The starting design is a 114-residue nanobody modelled against CsgE, a curli assembly and transport protein from Pseudomonas citronellolis. All structures here, and the effect of every substitution, are computed rather than measured. Residues are numbered sequentially along each chain, not by an antibody scheme.

Target: MNPALALLLCLLLLTPASGRAGEEDELNGFIVDDTISHIGHDFYRFFSERLRDSSRLDFNLVVRERPSARWGSLVWVEFQQRVLYREFLAPNTAELKTVAYAAADRVAQAVVRQRLENLLQDTTDIERDEL

Starting nanobody: QVQLVETGGGLVQPGGSLRLSCTASGFTLRYSAVTWYRQAPGKQRELVAVILPVRDKTNYTDSVRGRFTISRDNTKNMVYLQMNSLKPEDTAVYYCNVPSYDSWGQGTQVTVSS

Folding the sequences together gives this model.
């Protein structure tokens, strides 16, 4: 019996597979609805519809709202605790779809840009001792 | 690349009128709310007027309602604040803001005094 094969089998048995095997449903991102009003929920619905139709939603977002009768509902979209989009919404749902679709397109582009910026930071901070 | 520029401020007597303009470049205002804020010396910045996207529904803080009118011209990519019946308490630096682009202008001074 080859001792290297036995060691390899032990390493395979010791590796936790929970993160790899159980993540198929988690490979798709979530868009959390943290809105309050009917207008906020309608924005969330249209926004999410557009993102699912136009991208592989492989990131997580939170949609939040602060209602205001005077100014309109302020909604915003967070990615990794950063606000990527903010807007005052009219109380009329007839035009809300157009606004939400435009917002979805802009947020998708902003997520791509933020990921690229994060990657470039990580690669420029790497040091090697034998450079 | 996204830029807002306010113009139209100045000195005016009480009861007079001014029209402020906010010009946007690098993006279109069509699907964006535009707000006007003002800041008087020693006071916090306050929201004065809003124009909402698409149907251009507007609203105002109580102290300016009936005297100020916000409007939008999408063909010129501009927003206006028409200020009538001006009072000394309207003296402030006025800023336009587009929340969806997190964009502010440099501000324009309005001074109402005799």
């Amino acid at each position: 019996m080859n001792p290297a094969l036995a060691l390899l089998l032990c390493l395979l048995l010791l590796t936790p597979a929970s993160g790899r095997a159980g993540e198929e449903d988690e490979l798709n991102g979530f868009i959390v609805d943290d809105t309050i009003s009917h207008i906020g929920h309608d924005f969330y619905r249209f926004f999410s519809e557009r993102l699912r139709d136009s991208s592989r939603l492989d990131f997580n977002l939170v949609v939040r709202e602060r209602p205001s009768a005077r100014w309109g509902s302020l909604v915003w979209v967070e990615f990794q605790q950063r606000v990527l989009y903010r807007e005052f919404l009219a109380p009329n749902t007839a035009e809300l779809k157009t606004v939400a679709y435009a917002a979805a397109d802009r947020v998708a582009q902003a997520v791509v840009r933020q990921r690229l910026e994060n990657l470039l930071q990580d690669t420029t901070d790497i040091e090697r001792d034998e450079l | 690349q996204v830029q807002l520029v306010e113009t139209g401020g100045g000195l005016v007597q009480p009861g007079g009128s001014l029209r402020l303009s906010c010009t946007a470049s690098g993006f279109t205002l069509r699907y964006s709310a535009v707000t006007w804020y003002r800041q008087a010396p020693g006071k916090q910045r306050e929201l004065v007027a809003v124009i909402l996207p698409v149907r251009d529904k507007t609203n105002y803080t109580d102290s300016v309602r009936g005297r100020f009118t916000i409007s939008r011209d999408n063909t010129k990519n501009m927003v206006y604040l028409q200020m009538n019946s001006l009072k000394p308490e309207d003296t402030a630096v006025y800023y336009c803001n587009v929340p969806s682009y997190d964009s502010w202008g440099q501000g324009t001074q309005v001074t109402v005094s005799s």

The nanobody sits along a target strand running from Y85 to L89. Its A33, T35, L52 and P99 gather around target F88, while in CDR3, S100 and D102 hold target R86, and S100 and Y101 meet target R106. Binder L47, V50 and T61 lie against target W71, and binder N59 and D62 engage the neighbouring R70. Binder Y31 and residues 53 to 55 face the target's E95, T98 and V99. This design is the first baseline, the best so far, from which each mutant is made and against which it is judged.

The first mutant combines Y31->F, S32->R and D102->N. Y31 rests on target T98, S32 grazes target E87, and D102 forms a salt bridge with target R86. Predicted affinity falls sharply, and the model finds no reliable placement for the binder. Asparagine lacks the charge for the salt bridge, a plausible cost, but the three effects cannot be separated.

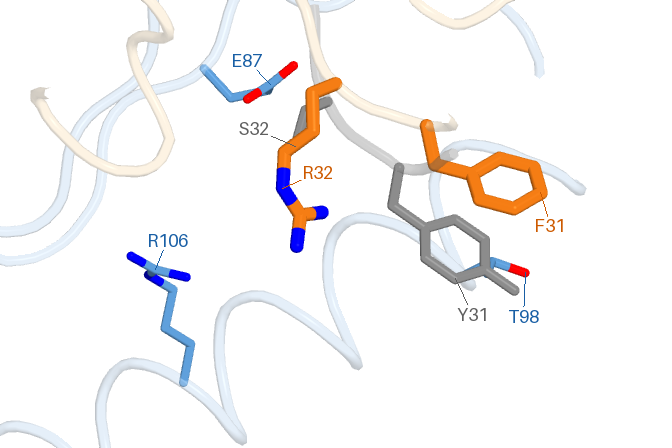
Y31->F and S32->R near target E87, T98 and R106, with old side chains gray, new ones orange and target residues blue. Dashes in these pictures mark polar contacts in a single prediction; the text counts only contacts that most of the models share.

The next mutant pairs S32->F with P99->L, replacing the serine beside target E87 and a proline lying against target R86 and F88. The pair is predicted to be highly detrimental to binding, and the docking becomes uncertain. Either larger side chain might crowd the target strand.

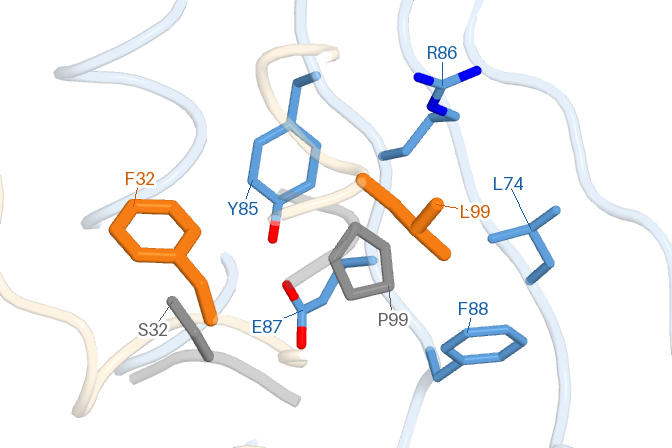
P99->L and S32->F beside target R86, E87 and F88.

R30->S, Y31->L and L52->F come together. R30 has no steady partner, Y31 touches target T98, and L52 contacts target F88 and A90. What they produce is weaker predicted binding, with no dependable complex to show which substitution is responsible.

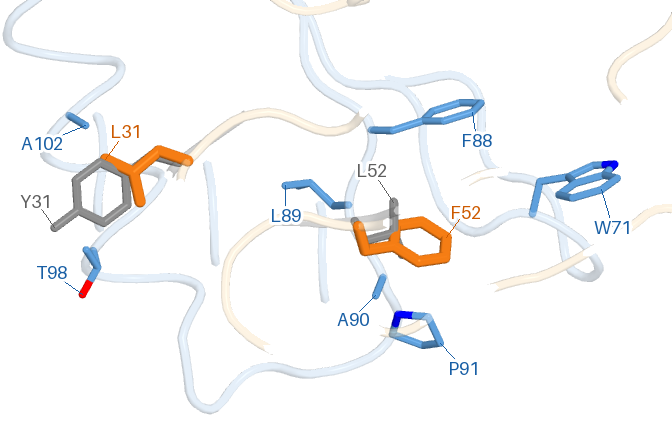
L52->F and Y31->L with target F88, A90 and T98.

Another mutant carries T35->R, P99->N and S100->Y. T35 and P99 both touch target F88, while S100 lies against target Y85, pairs backbones with R86 and hydrogen-bonds to R106. The change badly hurts predicted binding and leaves the binder's position unresolved. All three side chains grow, perhaps beyond the room available along the strand.

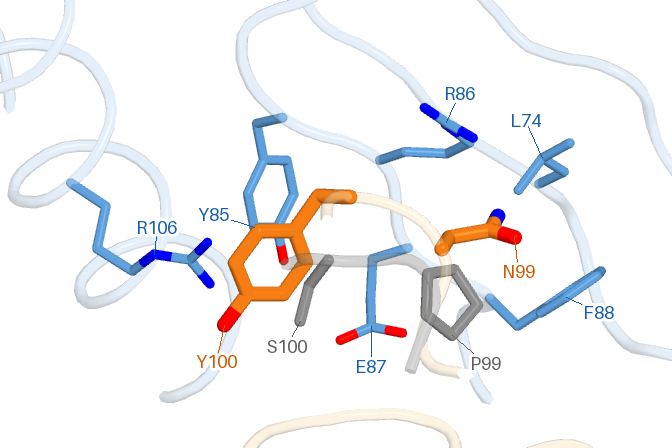
S100->Y and P99->N, laid onto the baseline pose, near target Y85, R86, F88 and R106.

P99->R alone replaces the proline against target R86 and F88. Engineered into the baseline, it greatly loosens modelled binding, and no clear pose emerges. Proline restricts its own backbone, so it may hold CDR3 in shape for pairing with the strand. Arginine gives up that restraint and also brings positive charge near target R86.

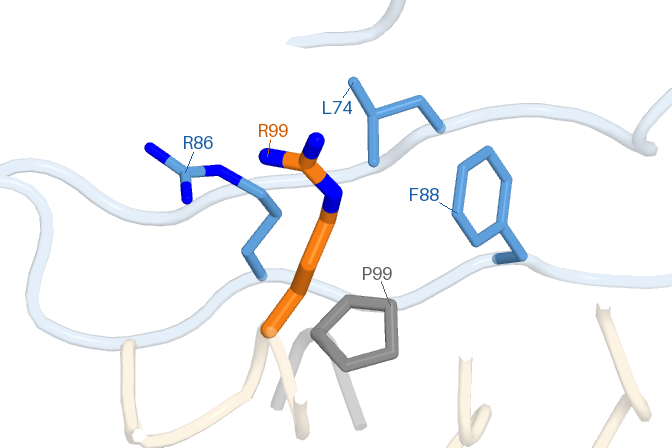
P99->R with target L74, R86 and F88.

V54->L lengthens a CDR2 side chain that leans on target E95. The change decreases predicted affinity, and the arrangement of the complex is left in doubt. Extra hydrocarbon may fit poorly beside this acidic loop residue.

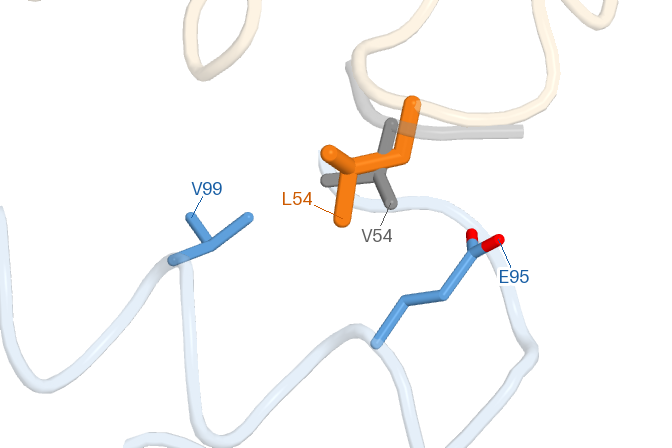
V54->L near target E95 and V99.

P99->L, now by itself, puts a nonpolar side chain at the contact with target R86 and F88. Relative to the baseline, computed affinity drops steeply, again without a trustworthy pose. Since uncharged leucine fares poorly too, the likelier common cause at this position is loss of proline's compact, rigid ring.

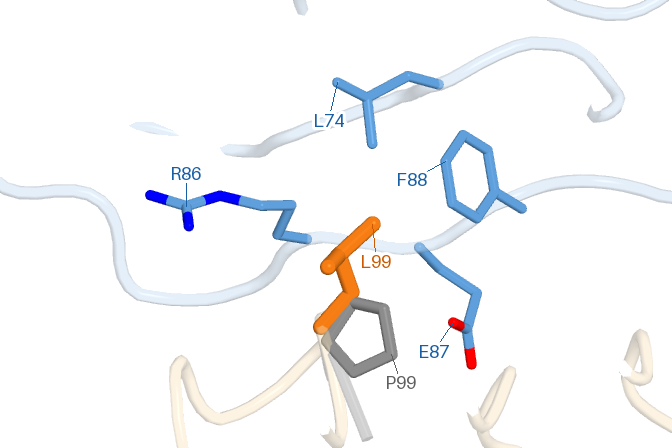
P99->L with target R86, E87 and F88.

S32->Y and Y101->W enlarge the residues next to target E87 and R106, respectively. Together they are predicted to be strongly detrimental, and the binder has no settled position. Bulk at either site could be the cause.

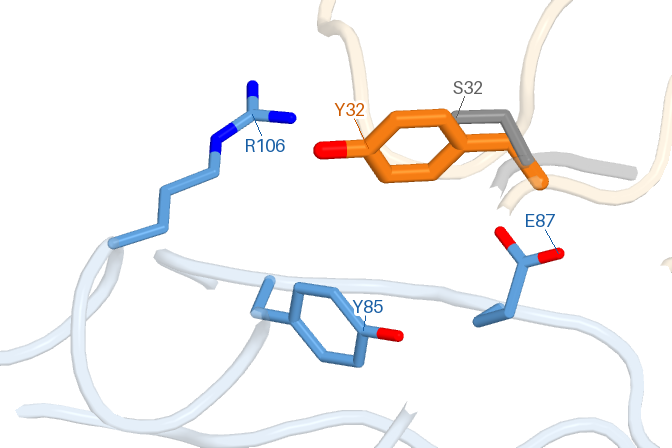
S32->Y near target Y85, E87 and R106.

Y31->L and V54->G shrink the side chains touching target T98 and E95. The result is tighter predicted binding, and this mutant becomes the baseline. L31 reaches both T98 and V99 on the target helix, while G54 only brushes target A94. Binder R30 gains a salt bridge with target E95, binder R55 moves from E95 to A94, and binder P53 loses target V99. Smaller residues may let the loops settle differently, which would fit the earlier loss with V54->L. Neither substitution can be credited alone, and L31 also appeared in a poorer mutant.

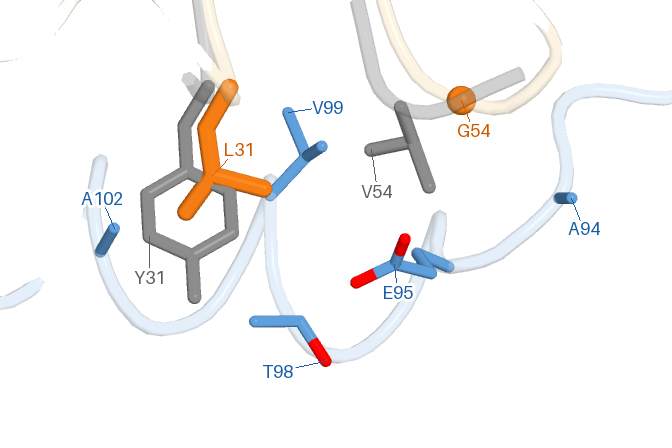
Y31->L and V54->G with target A94, E95, T98 and V99.

A33->K and S100->F alter two residues whose backbones hydrogen-bond to the target strand, A33 at E87 and S100 at R86. A33 also touches target F88. The change severely hurts predicted binding, and no convincing complex forms in the model. Backbone hydrogen bonds need a close approach, which large side chains may prevent.

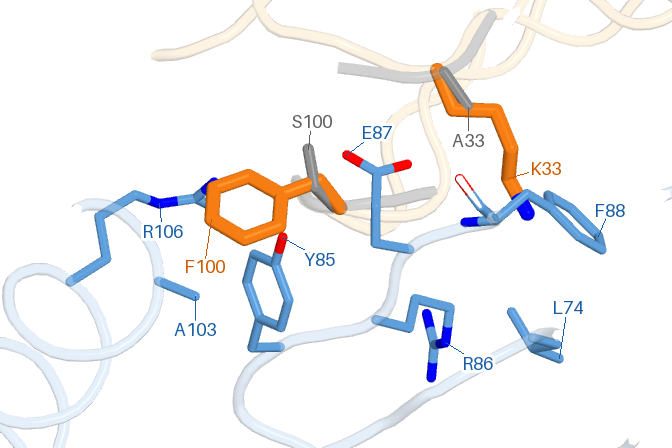
S100->F and A33->K, laid onto the baseline pose, with target R86, E87, F88 and R106.

L31->F, R55->F and S100->Q are made together. L31 contacts target T98 and V99, R55 rests on target A94, and S100 bonds to target R86 and R106. The combination is expected to loosen binding greatly. With the placement uncertain, the contacts cannot apportion the loss.

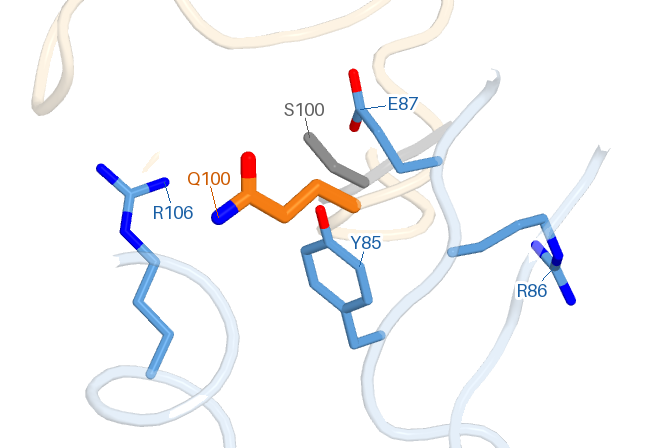
S100->Q beside target Y85, R86 and R106.

R55->F is then made alone, at the contact with target A94. It markedly decreases predicted affinity. F55 still lies against A94, and binder L31 loses target V99, which hardly explains so large a drop. A hydrophobic ring may simply suit this largely polar loop poorly.

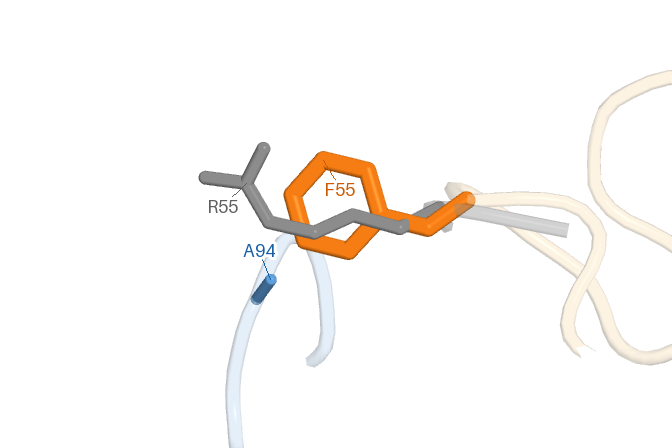
R55->F beside target A94.

V50->R replaces a short side chain that touches target W71. Predicted affinity increases, and R50 is carried forward. It hydrogen-bonds to the backbone of W71 and lies against both W71 and F88. Binder L52 gains target G72, K57 gains target A90, and R55 bonds to the backbone of target N92, while binder T35 and T61 lose their contacts. Arginine probably fits because it is long enough to span the two aromatic residues and can donate a hydrogen bond to a backbone carbonyl.

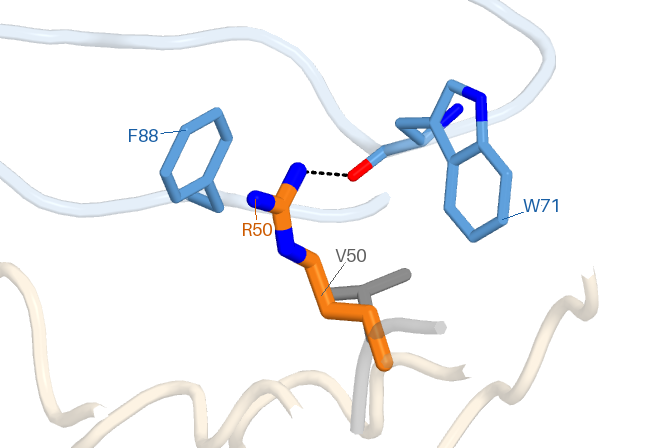
V50->R with target W71 and F88.

R30->K and S32->H change the salt-bridge partner of target E95 and the serine that skims target E87. The pair is predicted to be detrimental. H32 hydrogen-bonds to E87, and binder S100 adds bonds to target R86 and R106, but K30 scarcely reaches E95 and binder R55 loses its bond to target N92. Lysine keeps the charge without arginine's reach or broad bonding head, so the lost salt bridge may outweigh the gains.

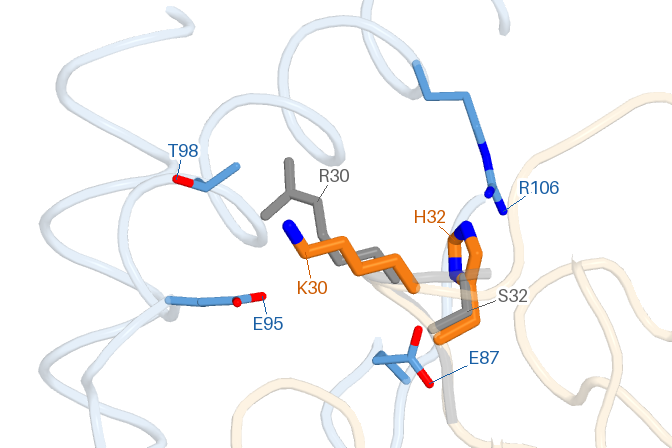
S32->H and R30->K with target E87 and E95.

S32->H returns with V34->M and R55->D. S32 has its faint contact with target E87, V34 has no steady partner, and R55 meets target N92 and A94. What the three produce is tighter predicted binding, and all enter the baseline. H32 again bonds to E87, binder S100 adds the same bonds as before, and the backbone of binder P99 bonds to target R86. M34 makes no steady contact, and D55 sits only lightly against the loop. The individual shares are unknown, but H32 may pay off here because R30 is retained.

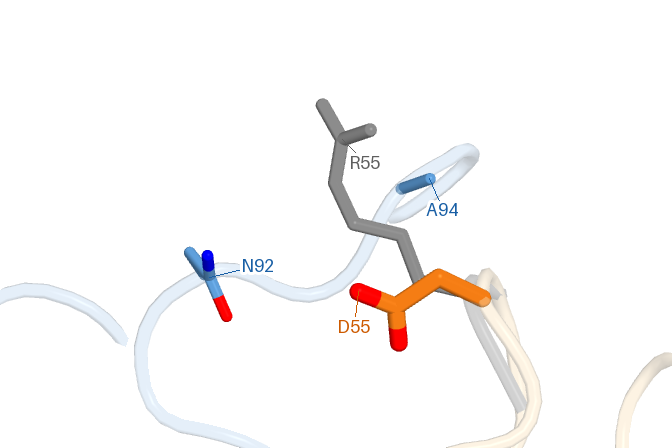
R55->D near target N92 and A94.

P99->R, S100->R and Y101->R rewrite the CDR3 stretch that hydrogen-bonds to target R86 and R106 and touches F88. The change does great harm to predicted binding, and the model cannot place the binder with confidence. Losing the proline was already costly alone, and three arginines facing a positive patch probably add repulsion.

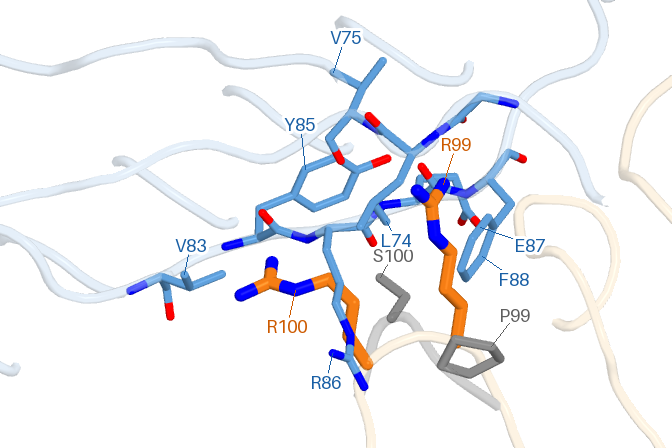
P99->R and S100->R, laid onto the baseline pose, with target Y85, R86, E87 and F88.

L52->F and S100->P replace the leucine against target G72, F88 and A90 and the serine bonded to target R86 and R106. In the baseline, they loosen predicted binding. F52 extends its contacts to target W71 and L89, but P100 makes none of serine's hydrogen bonds, and binder D102 loses its salt bridge with R86. Proline has neither a hydroxyl nor a backbone NH, and the wider packing apparently cannot make up for the lost polar contacts.

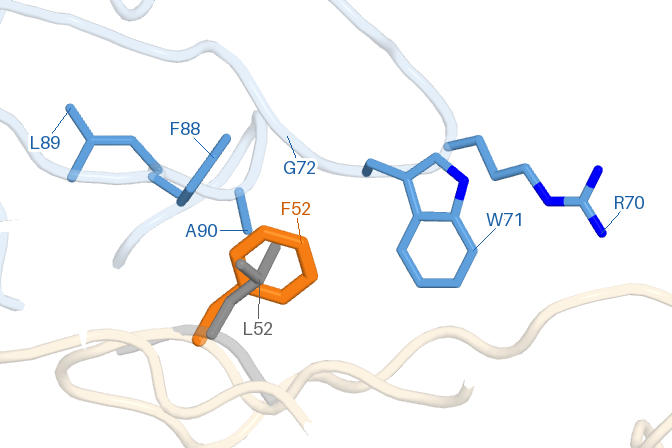
L52->F with target W71, G72, F88, L89 and A90.

The best design overall carries Y31->L, S32->H, V34->M, V50->R, V54->G and R55->D. It is predicted to bind far better than the starting design, with a confidently modelled interface.

Final nanobody: QVQLVETGGGLVQPGGSLRLSCTASGFTLRLHAMTWYRQAPGKQRELVARILPGDDKTNYTDSVRGRFTISRDNTKNMVYLQMNSLKPEDTAVYYCNVPSYDSWGQGTQVTVSS

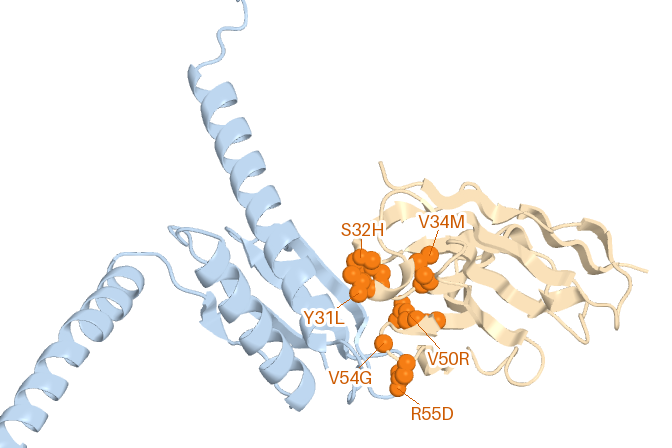
The whole final complex, with the target pale blue, the binder pale orange and side chains that differ from the start as orange spheres.

The predictions favor a binder that lies close along the target strand from R86 to F88. That means a small A33, proline at 99 and serine at 100, with Y101 against target R106 and D102 paired with target R86. Target W71 and F88 suit the long, hydrogen-bonding R50, the only gain traced to a single substitution, with L47 and L52 supplying nonpolar contact. Binder N59 and D62 hold target R70 throughout the comparison of starting and final designs, though neither was varied. Arginine at 30 is favored for target E95, leucine at 31 for T98, histidine at 32 for E87, and glycine at 54, each on evidence from combined substitutions.

The predictions most clearly disfavor replacing P99, putting leucine at 54 or putting phenylalanine at 55. Every mutant that replaces S100 also fares worse, although always with other changes present. Added bulk along the strand and positive charge facing target R86 and R106 both look unfavorable, and wider packing is not expected to help if it costs the hydrogen bonds and salt bridge there.